The target was the PRC-barrel domain-containing protein from Curtobacterium, possibly one domain of it, and the binder was a 91-residue minibinder.

Target sequence: MQTSTAPAFRIRSTPVARSRGDLRVLDVRDDLSRVTRANGEIVGYVDRVDVAGGTAYRARRYVATERRFVELPNVWSADDAVDCLRWG

Starting binder sequence: SEKLKKKLRKEIISLVKEVIKKGKMKAFTVENLNDPKHIFYVDVTPQAILIYDNKTGKEKELPYEEKELKRKLKELSEIELFVIVEVLKRV

A model of the two together, with the target as the first chain:
């Protein structure tokens, strides 16, 4: 019997994801990963792009003081892209 | 129902005002307990709310400018509206 107007959800502010050090990496789509801190704060995104020479990865770092994303140079490894979001 | 959707849209508009004040950027994973493989990924950013539905493969953007927010909210399904409400309460 349906007695409620609200669906049943489980909501997590820290996505279920793989870890890369203190960062969490969630594959949202085939070509997009979200990178967060353990508390759910978004650090940036990693795009998977096809380029000459193969598959590359591009990080987009969220710069909180400017409230915008900055694209970083392509790298050849998803973990390298994630590391770029941590360090710089 | 349409009455329920109108109520949810009004609630979202109110909640967004508080979210703008906070200026936080936070990610949520929303599991539909009635359909375990159905997941929404919701990013609350300083400029917009992004919602991705893994069943449709579609991402929708809710900008915070009120006129555009109202327009975009009319494009959301009842379940998407519920998801947004519950997420915004937790920001």

All structures and binding outcomes here were computed, not measured, and may be mistaken.

The starting design laid its first strand along target residues A8 to S13. Binder T29 and E31 made backbone H-bonds to target R12 and R10, while F28 and V30 packed on I11, and V30 also on F9. Helix 3 covered the same patch with I79, F82 and V83 on F9, and E86 and R90 on I11. Binder acids faced target arginines: E31 paired with R10 and R12, D43 with R34, and E59 with R29. At the far end, M25 packed on I42, Y62 and F69. This design was the first template.

Candidate 1: A27Q/L33V

A27Q on strand 1 and L33V in the loop after it were together predicted to be damaging, so the template stayed. In the template, A27 packed on target R34 and I42 and made a backbone H-bond to G40; L33 packed on A8, F9 and R10. The candidate gave no reliable pose, so its new contacts cannot be read. Perhaps the longer, polar glutamine suited A27's close spot poorly.

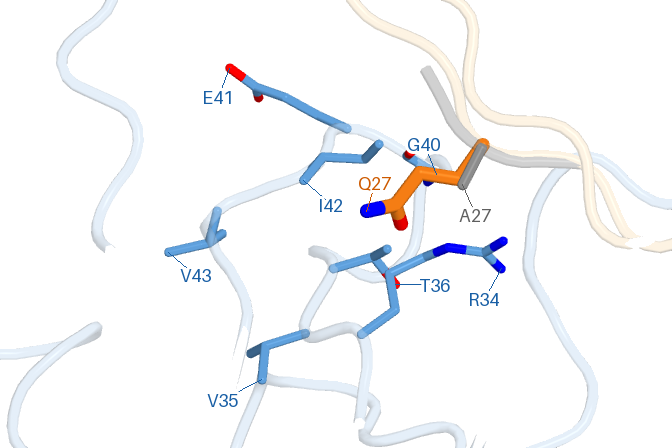
Close-up of A27Q near target R34, G40 and I42, laid onto the earlier design's pose, with the old side chain gray, the new one orange and the target blue. Here and below, any dashes link polar atoms that lie close in one sampled model; some don't hold up in repeat predictions, and the text doesn't count them.

Candidate 2: E86R/R90H

Two helix 3 mutations, E86R and R90H, were predicted to be tolerated, with no real change in binding, and the template was kept. Both original side chains packed on target I11, and both replacements still did. Binder K24 also gained a salt bridge with target E41. The kept I11 contacts may explain the level result.

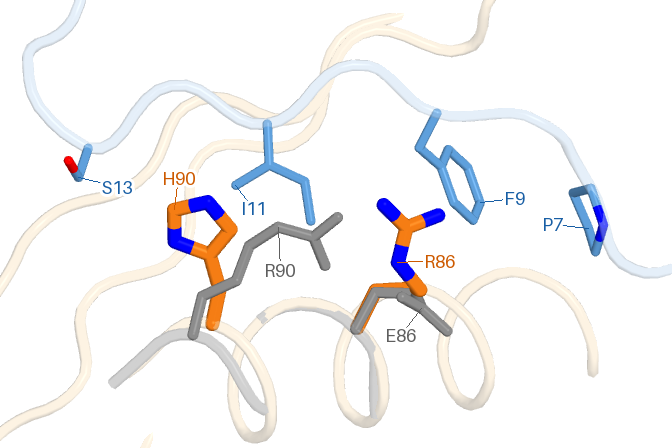
Close-up of E86R and R90H beside target F9 and I11.

Candidate 3: Q47Y/F82I

With Q47Y in a loop and F82I on helix 3, the modelled interaction got weaker, and the template was unchanged. Q47 had H-bonded to the backbone of target R67, and F82 had packed on A6, P7 and F9. No dependable pose emerged to show what replaced them. Tyrosine cannot offer glutamine's amide, which may have cost the R67 contact.

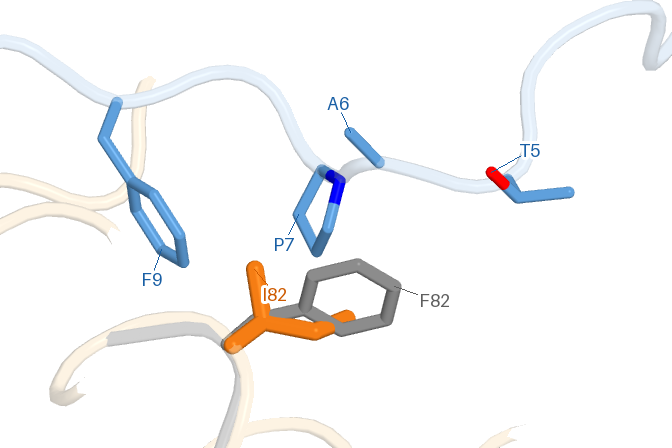
Close-up of F82I near target A6, P7 and F9, laid onto the earlier design's pose.

Candidate 4: F28M/Y52W

F28M on strand 1 and Y52W on strand 3 left predicted binding about level, and the template stayed. M28 kept I11 but lost S13; W52 kept R29 but lost V28. The binder also shifted: M25 traded its I42 and Y62 contacts for G40, and A27 made a backbone H-bond to T14. These gains and losses may have roughly balanced.

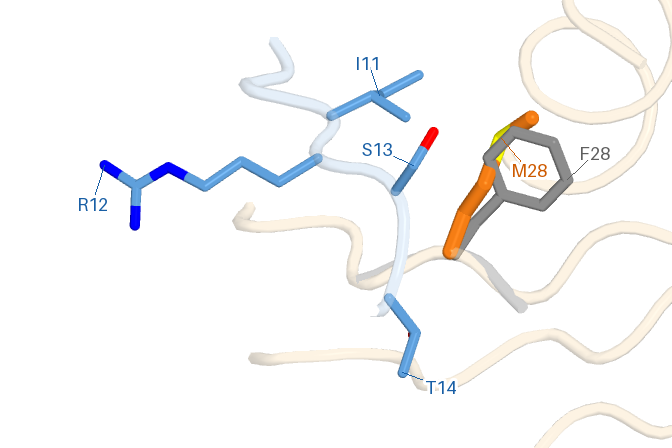
Close-up of F28M near target I11 and S13, with the old binder laid onto the new pose.

Candidate 5: T29F/F82I

T29F joined F82I, and the pair was predicted to be tolerated, neither helping nor hurting; the template did not change. F29 kept the backbone H-bond to target R12, which does not depend directly on the side chain. I82 still packed on P7 and F9 but lost A6. The pose shifted again, moving A27's backbone H-bond to T14. Isoleucine is also hydrophobic, which may be why it still suited this patch.

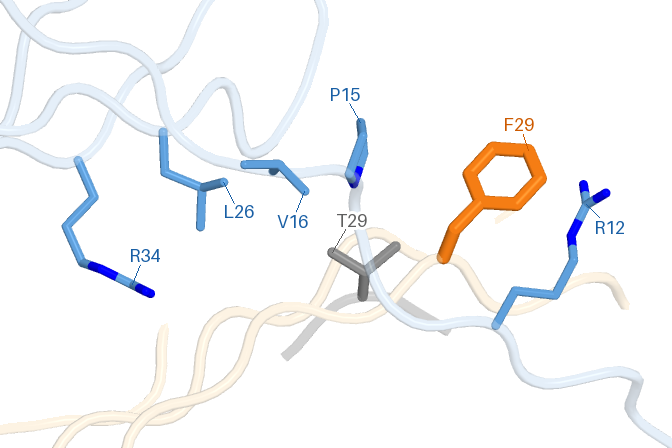
Close-up of T29F beside target R12, L26 and R34.

Candidate 6: N32Y/P63F

N32Y at the end of strand 1 and P63F in a loop were together predicted to be strongly advantageous, and this candidate became the template. N32 had only grazed A8 and F9, whereas Y32 packed on P7 and F9. P63 had no steady target contact; F63 packed on Y62, R67, R68 and F69. The pose shifted too, with M25 leaving I42 and Y62 for R34 and T36. The added aromatic surface probably helped, though the pair does not show which mutation mattered more.

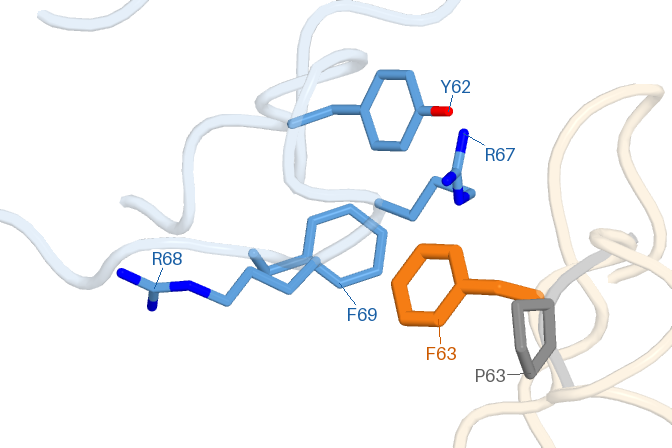
Close-up of P63F against target Y62, R67, R68 and F69, with the old binder laid onto the new pose.

Candidate 7: T29E/V83I

T29E on strand 1, paired with V83I on helix 3, was predicted to destabilize the complex severely. The template held. T29 had made a backbone H-bond to target R12, and V83 had packed on F9. The model settled on no clear pose, so the contacts do not explain the loss. A new negative charge beside arginines might have been expected to help, but no such benefit appeared.

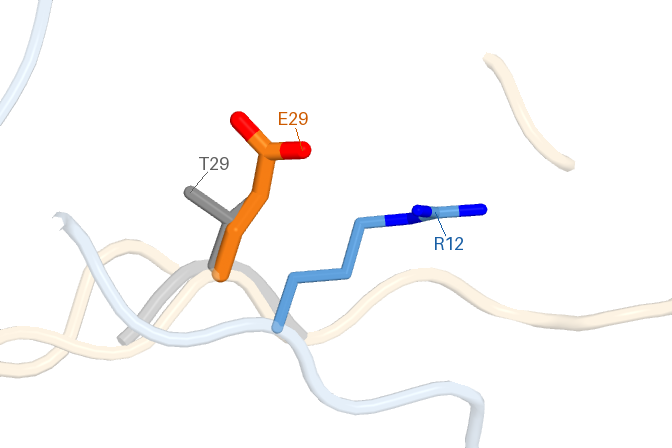
Close-up of T29E near target R12, laid onto the earlier design's pose.

Candidate 8: K26A/E61Q

K26A on strand 1 and E61Q on strand 4 made the modelled interaction stronger, and the pair was carried forward as the new template. K26 had packed on target S13, while A26 only came near R34. E61 had formed a salt bridge with R60 and packed on F69; Q61 kept only the F69 packing. E86 also lost its packing on F9. The contacts show losses rather than gains, so they do not explain the improvement.

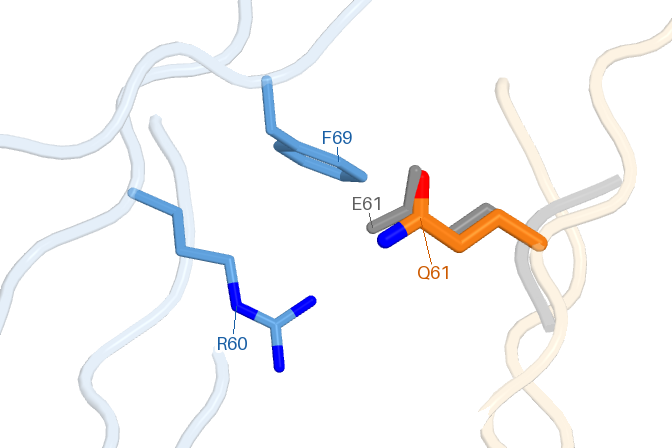
Close-up of E61Q beside target R60 and F69.

Candidate 9: L33S/F63W

L33S and F63W, both in loops, were predicted to be damaging together, and the template remained. W63 packed on the same four residues as F63. S33 kept the backbone H-bond to target A8 and added a side-chain H-bond to A8's backbone, but lost packing on F9 and R10. E31 also lost its salt bridge with R10. Swapping greasy leucine for small, polar serine is one likely cost.

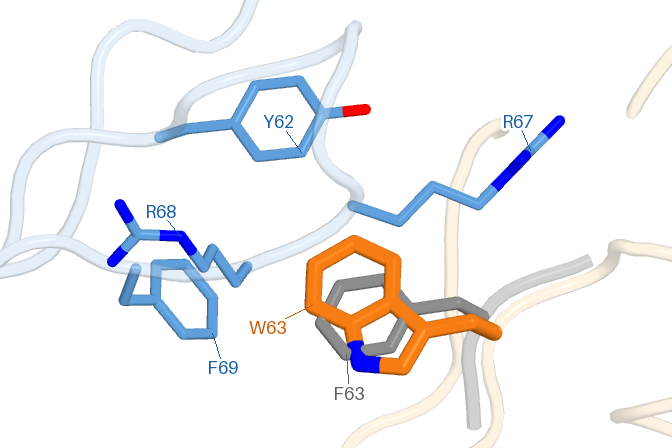
Close-up of F63W against target Y62, R67, R68 and F69.

Candidate 10: Q61V/R90T

Q61V on strand 4 and R90T on helix 3 produced no meaningful predicted change, so the template stayed. Q61 had packed on target F69, and V61 only skimmed R60 and F69. R90 had packed on I11, which T90 scarcely reached. Both contacts thinned at little apparent cost, which suggests that neither was carrying much of the binding.

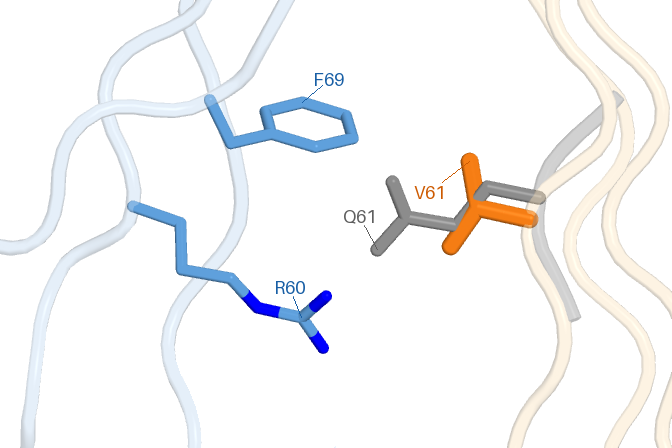
Close-up of Q61V beside target R60 and F69.

Candidate 11: V30Q/D43Q

V30Q on strand 1 and D43Q on strand 2 were predicted to be severely damaging, and the template was retained. V30 had packed on target F9 and I11. D43 had formed a salt bridge with R34 and an H-bond to Y45. No usable pose came back. Neutral glutamine cannot replace the charge of D43, and its polarity suits V30's greasy site poorly; either could have contributed.

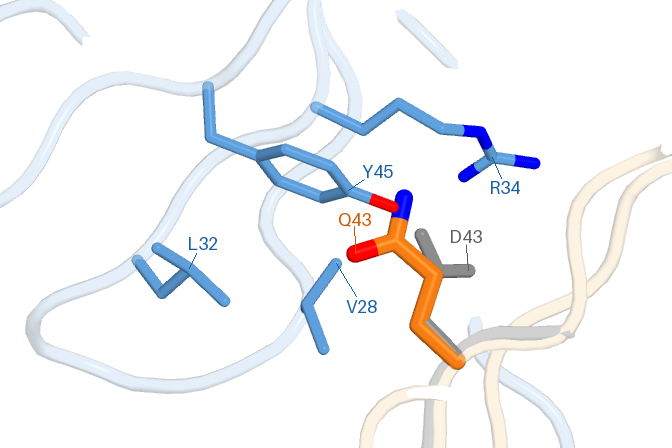
Close-up of D43Q near target V28, R34 and Y45, laid onto the earlier design's pose.

Candidate 12: Q61Y/E65D

For Q61Y on strand 4 and E65D in a nearby loop, the modelled interaction got much weaker, and the template stood. Y61 kept packing on target F69 and gained an H-bond to R60, while D65 still packed on R67. Nearby, L50 moved from F69 to L32, and F63 lost R68. Tyrosine's bulk may have disturbed these neighbors.

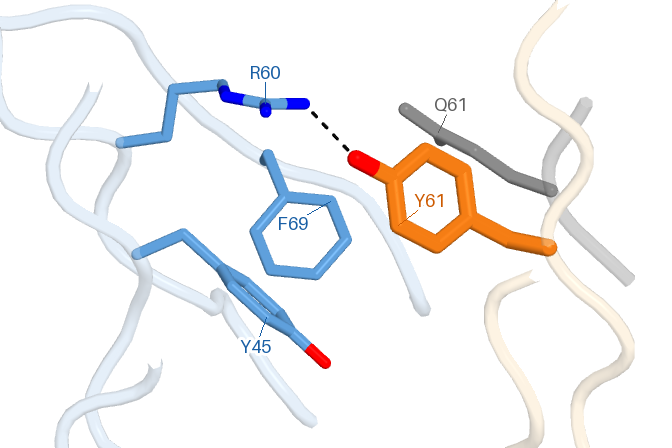
Close-up of Q61Y beside target Y45, R60 and F69.

Candidate 13: E59N/V87K

E59N on strand 4 and V87K on helix 3 were together predicted to destabilize the complex strongly, leaving the template in place. E59 had held salt bridges with target R29 and R60; V87 had only grazed I11. The new pose was too uncertain to read. Asparagine carries no charge, so losing both salt bridges is a plausible cause.

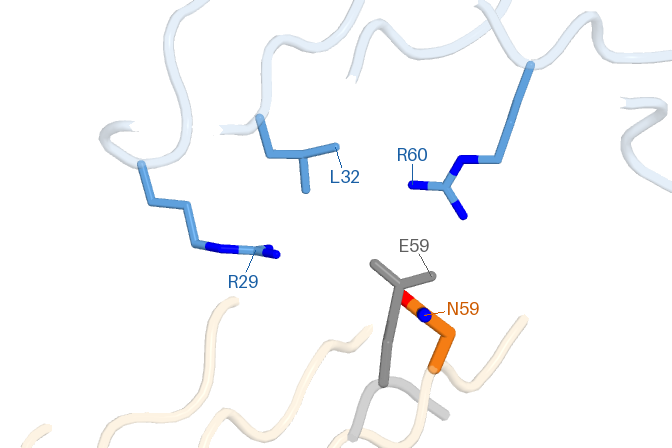
Close-up of E59N near target R29, L32 and R60.

Candidate 14: E86Q/V87T

The helix 3 mutations E86Q and V87T were predicted to be tolerated, with binding about equal to the template, which was kept. Q86 packed on target I11, where E86 had been a marginal neighbor of F9 and I11. T87 lost V87's faint contact. I79 lost F9, and F82 lost P7. The uncharged glutamine still reached I11, which may have offset those losses.

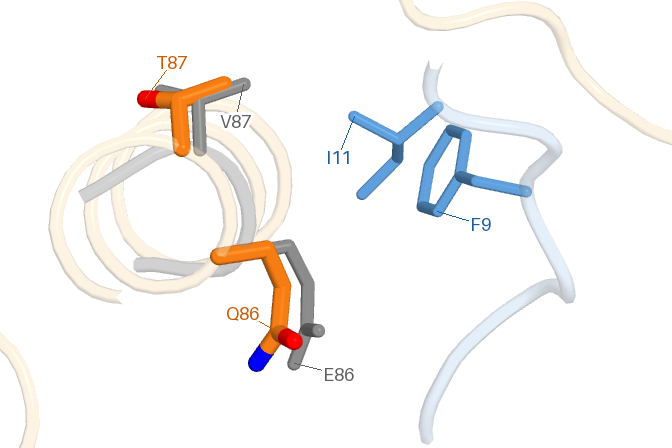
Close-up of E86Q and V87T beside target F9 and I11.

Candidate 15: Y32N/F63I

Y32N restored the original asparagine while F63I placed a new side chain in the loop; predicted binding held level, and the template did not move. N32 fell back to grazing A8 and F9. I63 kept R67 and F69 but lost Y62 and R68. Isoleucine is still hydrophobic, which may be enough at position 63.

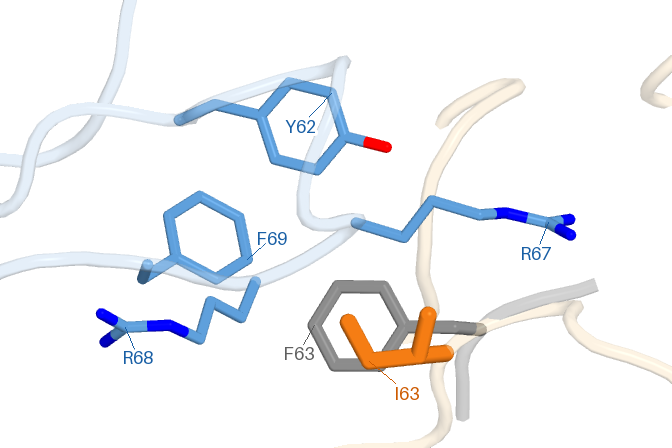
Close-up of F63I against target Y62, R67, R68 and F69.

Candidate 16: Y32F/Y52W

Y32F on strand 1 and Y52W on strand 3 were predicted to be highly damaging, and the template stayed. F32 kept target F9 but lost P7. W52 left R29 for L32 and Y45, and E59 lost its salt bridge with R29. E31 also lost packing on R10. The lost charge pairing is one likely contributor.

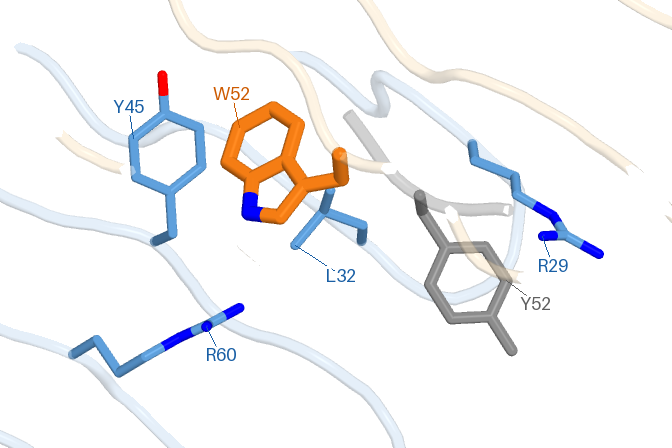
Close-up of Y52W near target R29, L32 and Y45.

Candidate 17: M25D/A27Y

M25D and A27Y, at the start of strand 1, made the modelled interaction far weaker, so the template was unchanged. Y27 kept the backbone H-bond to target T14 and added packing on T14 and L26, plus a side-chain H-bond to V28's backbone. D25, however, only skimmed R34, T36 and G40, and D43 lost packing on V28 and Y45. Short, charged aspartate probably could not replace methionine's greasy reach.

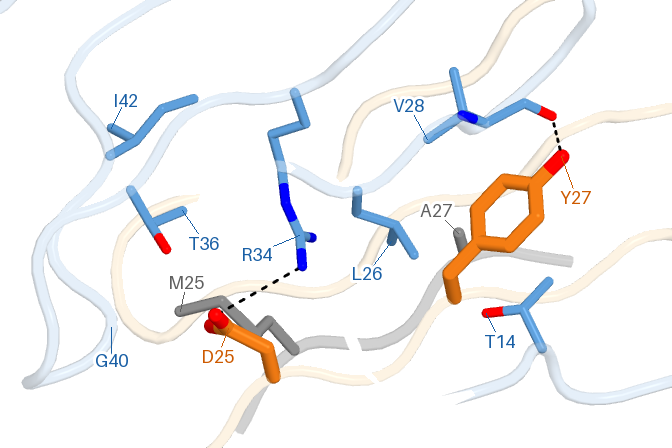
Close-up of M25D and A27Y beside target T14, V28, R34 and G40.

Candidate 18: A48L/I79L

A48L on strand 3 and I79L on helix 3 were predicted to stabilize the complex, and this candidate became the template. A48 had no steady target contact, while L48 packed on Y45, Y62 and F69. L79 kept F9 and added P7, and E86 regained F9. Leucine's larger greasy side chain at 48 probably helped, though the two mutations were not separated.

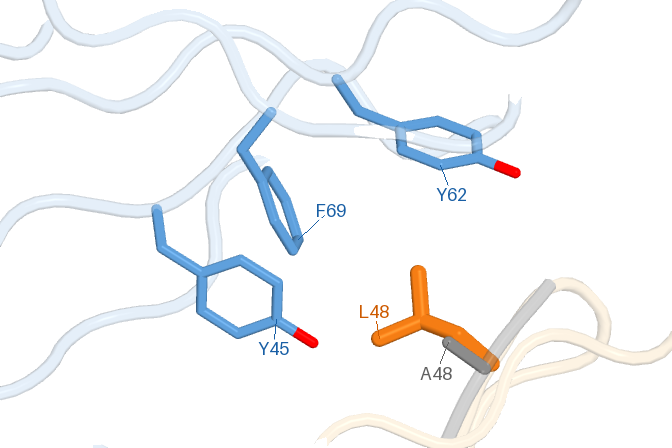
Close-up of A48L against target Y45, Y62 and F69.

Candidate 19: L48V/L50V

L48V and L50V, both on strand 3, were predicted to be severely damaging, and the template was kept. V50 still packed on target Y45, but V48 only grazed I42 and F69, losing Y45 and Y62. E31 also lost packing on R10. Valine is shorter than leucine, which fits the lost contacts at 48.

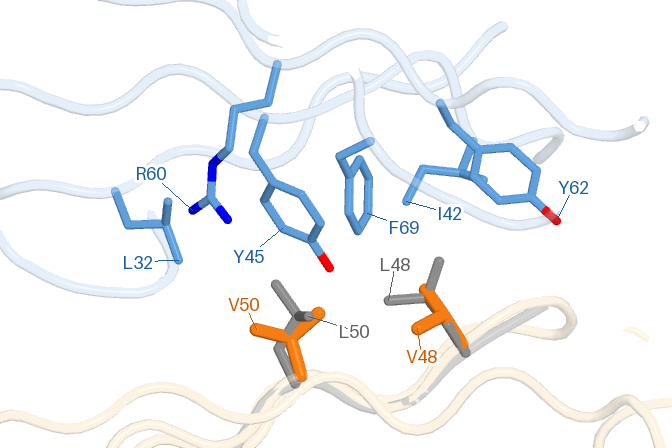
Close-up of L48V and L50V beside target Y45, Y62 and F69.

The overall best was therefore candidate 18, predicted to bind far better than the starting design. It carried K26A, N32Y, A48L, E61Q, P63F and I79L.

Final binder sequence: SEKLKKKLRKEIISLVKEVIKKGKMAAFTVEYLNDPKHIFYVDVTPQLILIYDNKTGKEKQLFYEEKELKRKLKELSELELFVIVEVLKRV

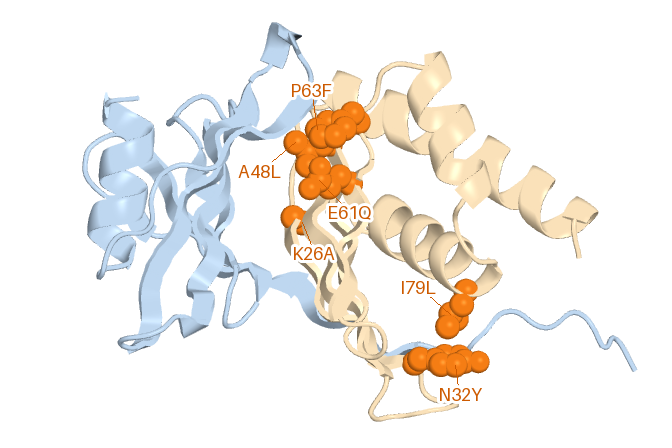
The whole final complex, with the target pale blue, the binder pale orange and the side chains that differ from the start shown as orange spheres.

What this target wants from a binder

The predictions favor a greasy cover over two patches. On target P7, F9 and I11, binder V30, L79, F82 and V83 supply it. Polar V30Q failed as part of a pair, while F82I was tolerated in one pair and not in another. L33 belongs here too: both pairs that changed it did worse.

On target Y45, Y62 and F69, the predictions favor leucine at 48 and a sizable hydrophobic side chain at 63. Phenylalanine arrived at 63 with a large gain, and isoleucine held level in its pair, so an aromatic ring may not be essential. Position 61 accepted glutamine or valine, but the pair with tyrosine did badly.

Target R10, R12, R29, R34 and R60 favor acids at binder 31, 43 and 59. Pairs that neutralized D43 or E59 lost heavily, though their partners may share the blame. More acid is not automatically better: T29E and M25D both sat in failing pairs. M25 is best kept greasy, and A27 small, since both pairs that enlarged it did worse.

The outer face of helix 3, at 86 and 90, looks forgiving, and suits changes made for other reasons. Because mutations came in pairs, each of these lessons remains a lead to test singly.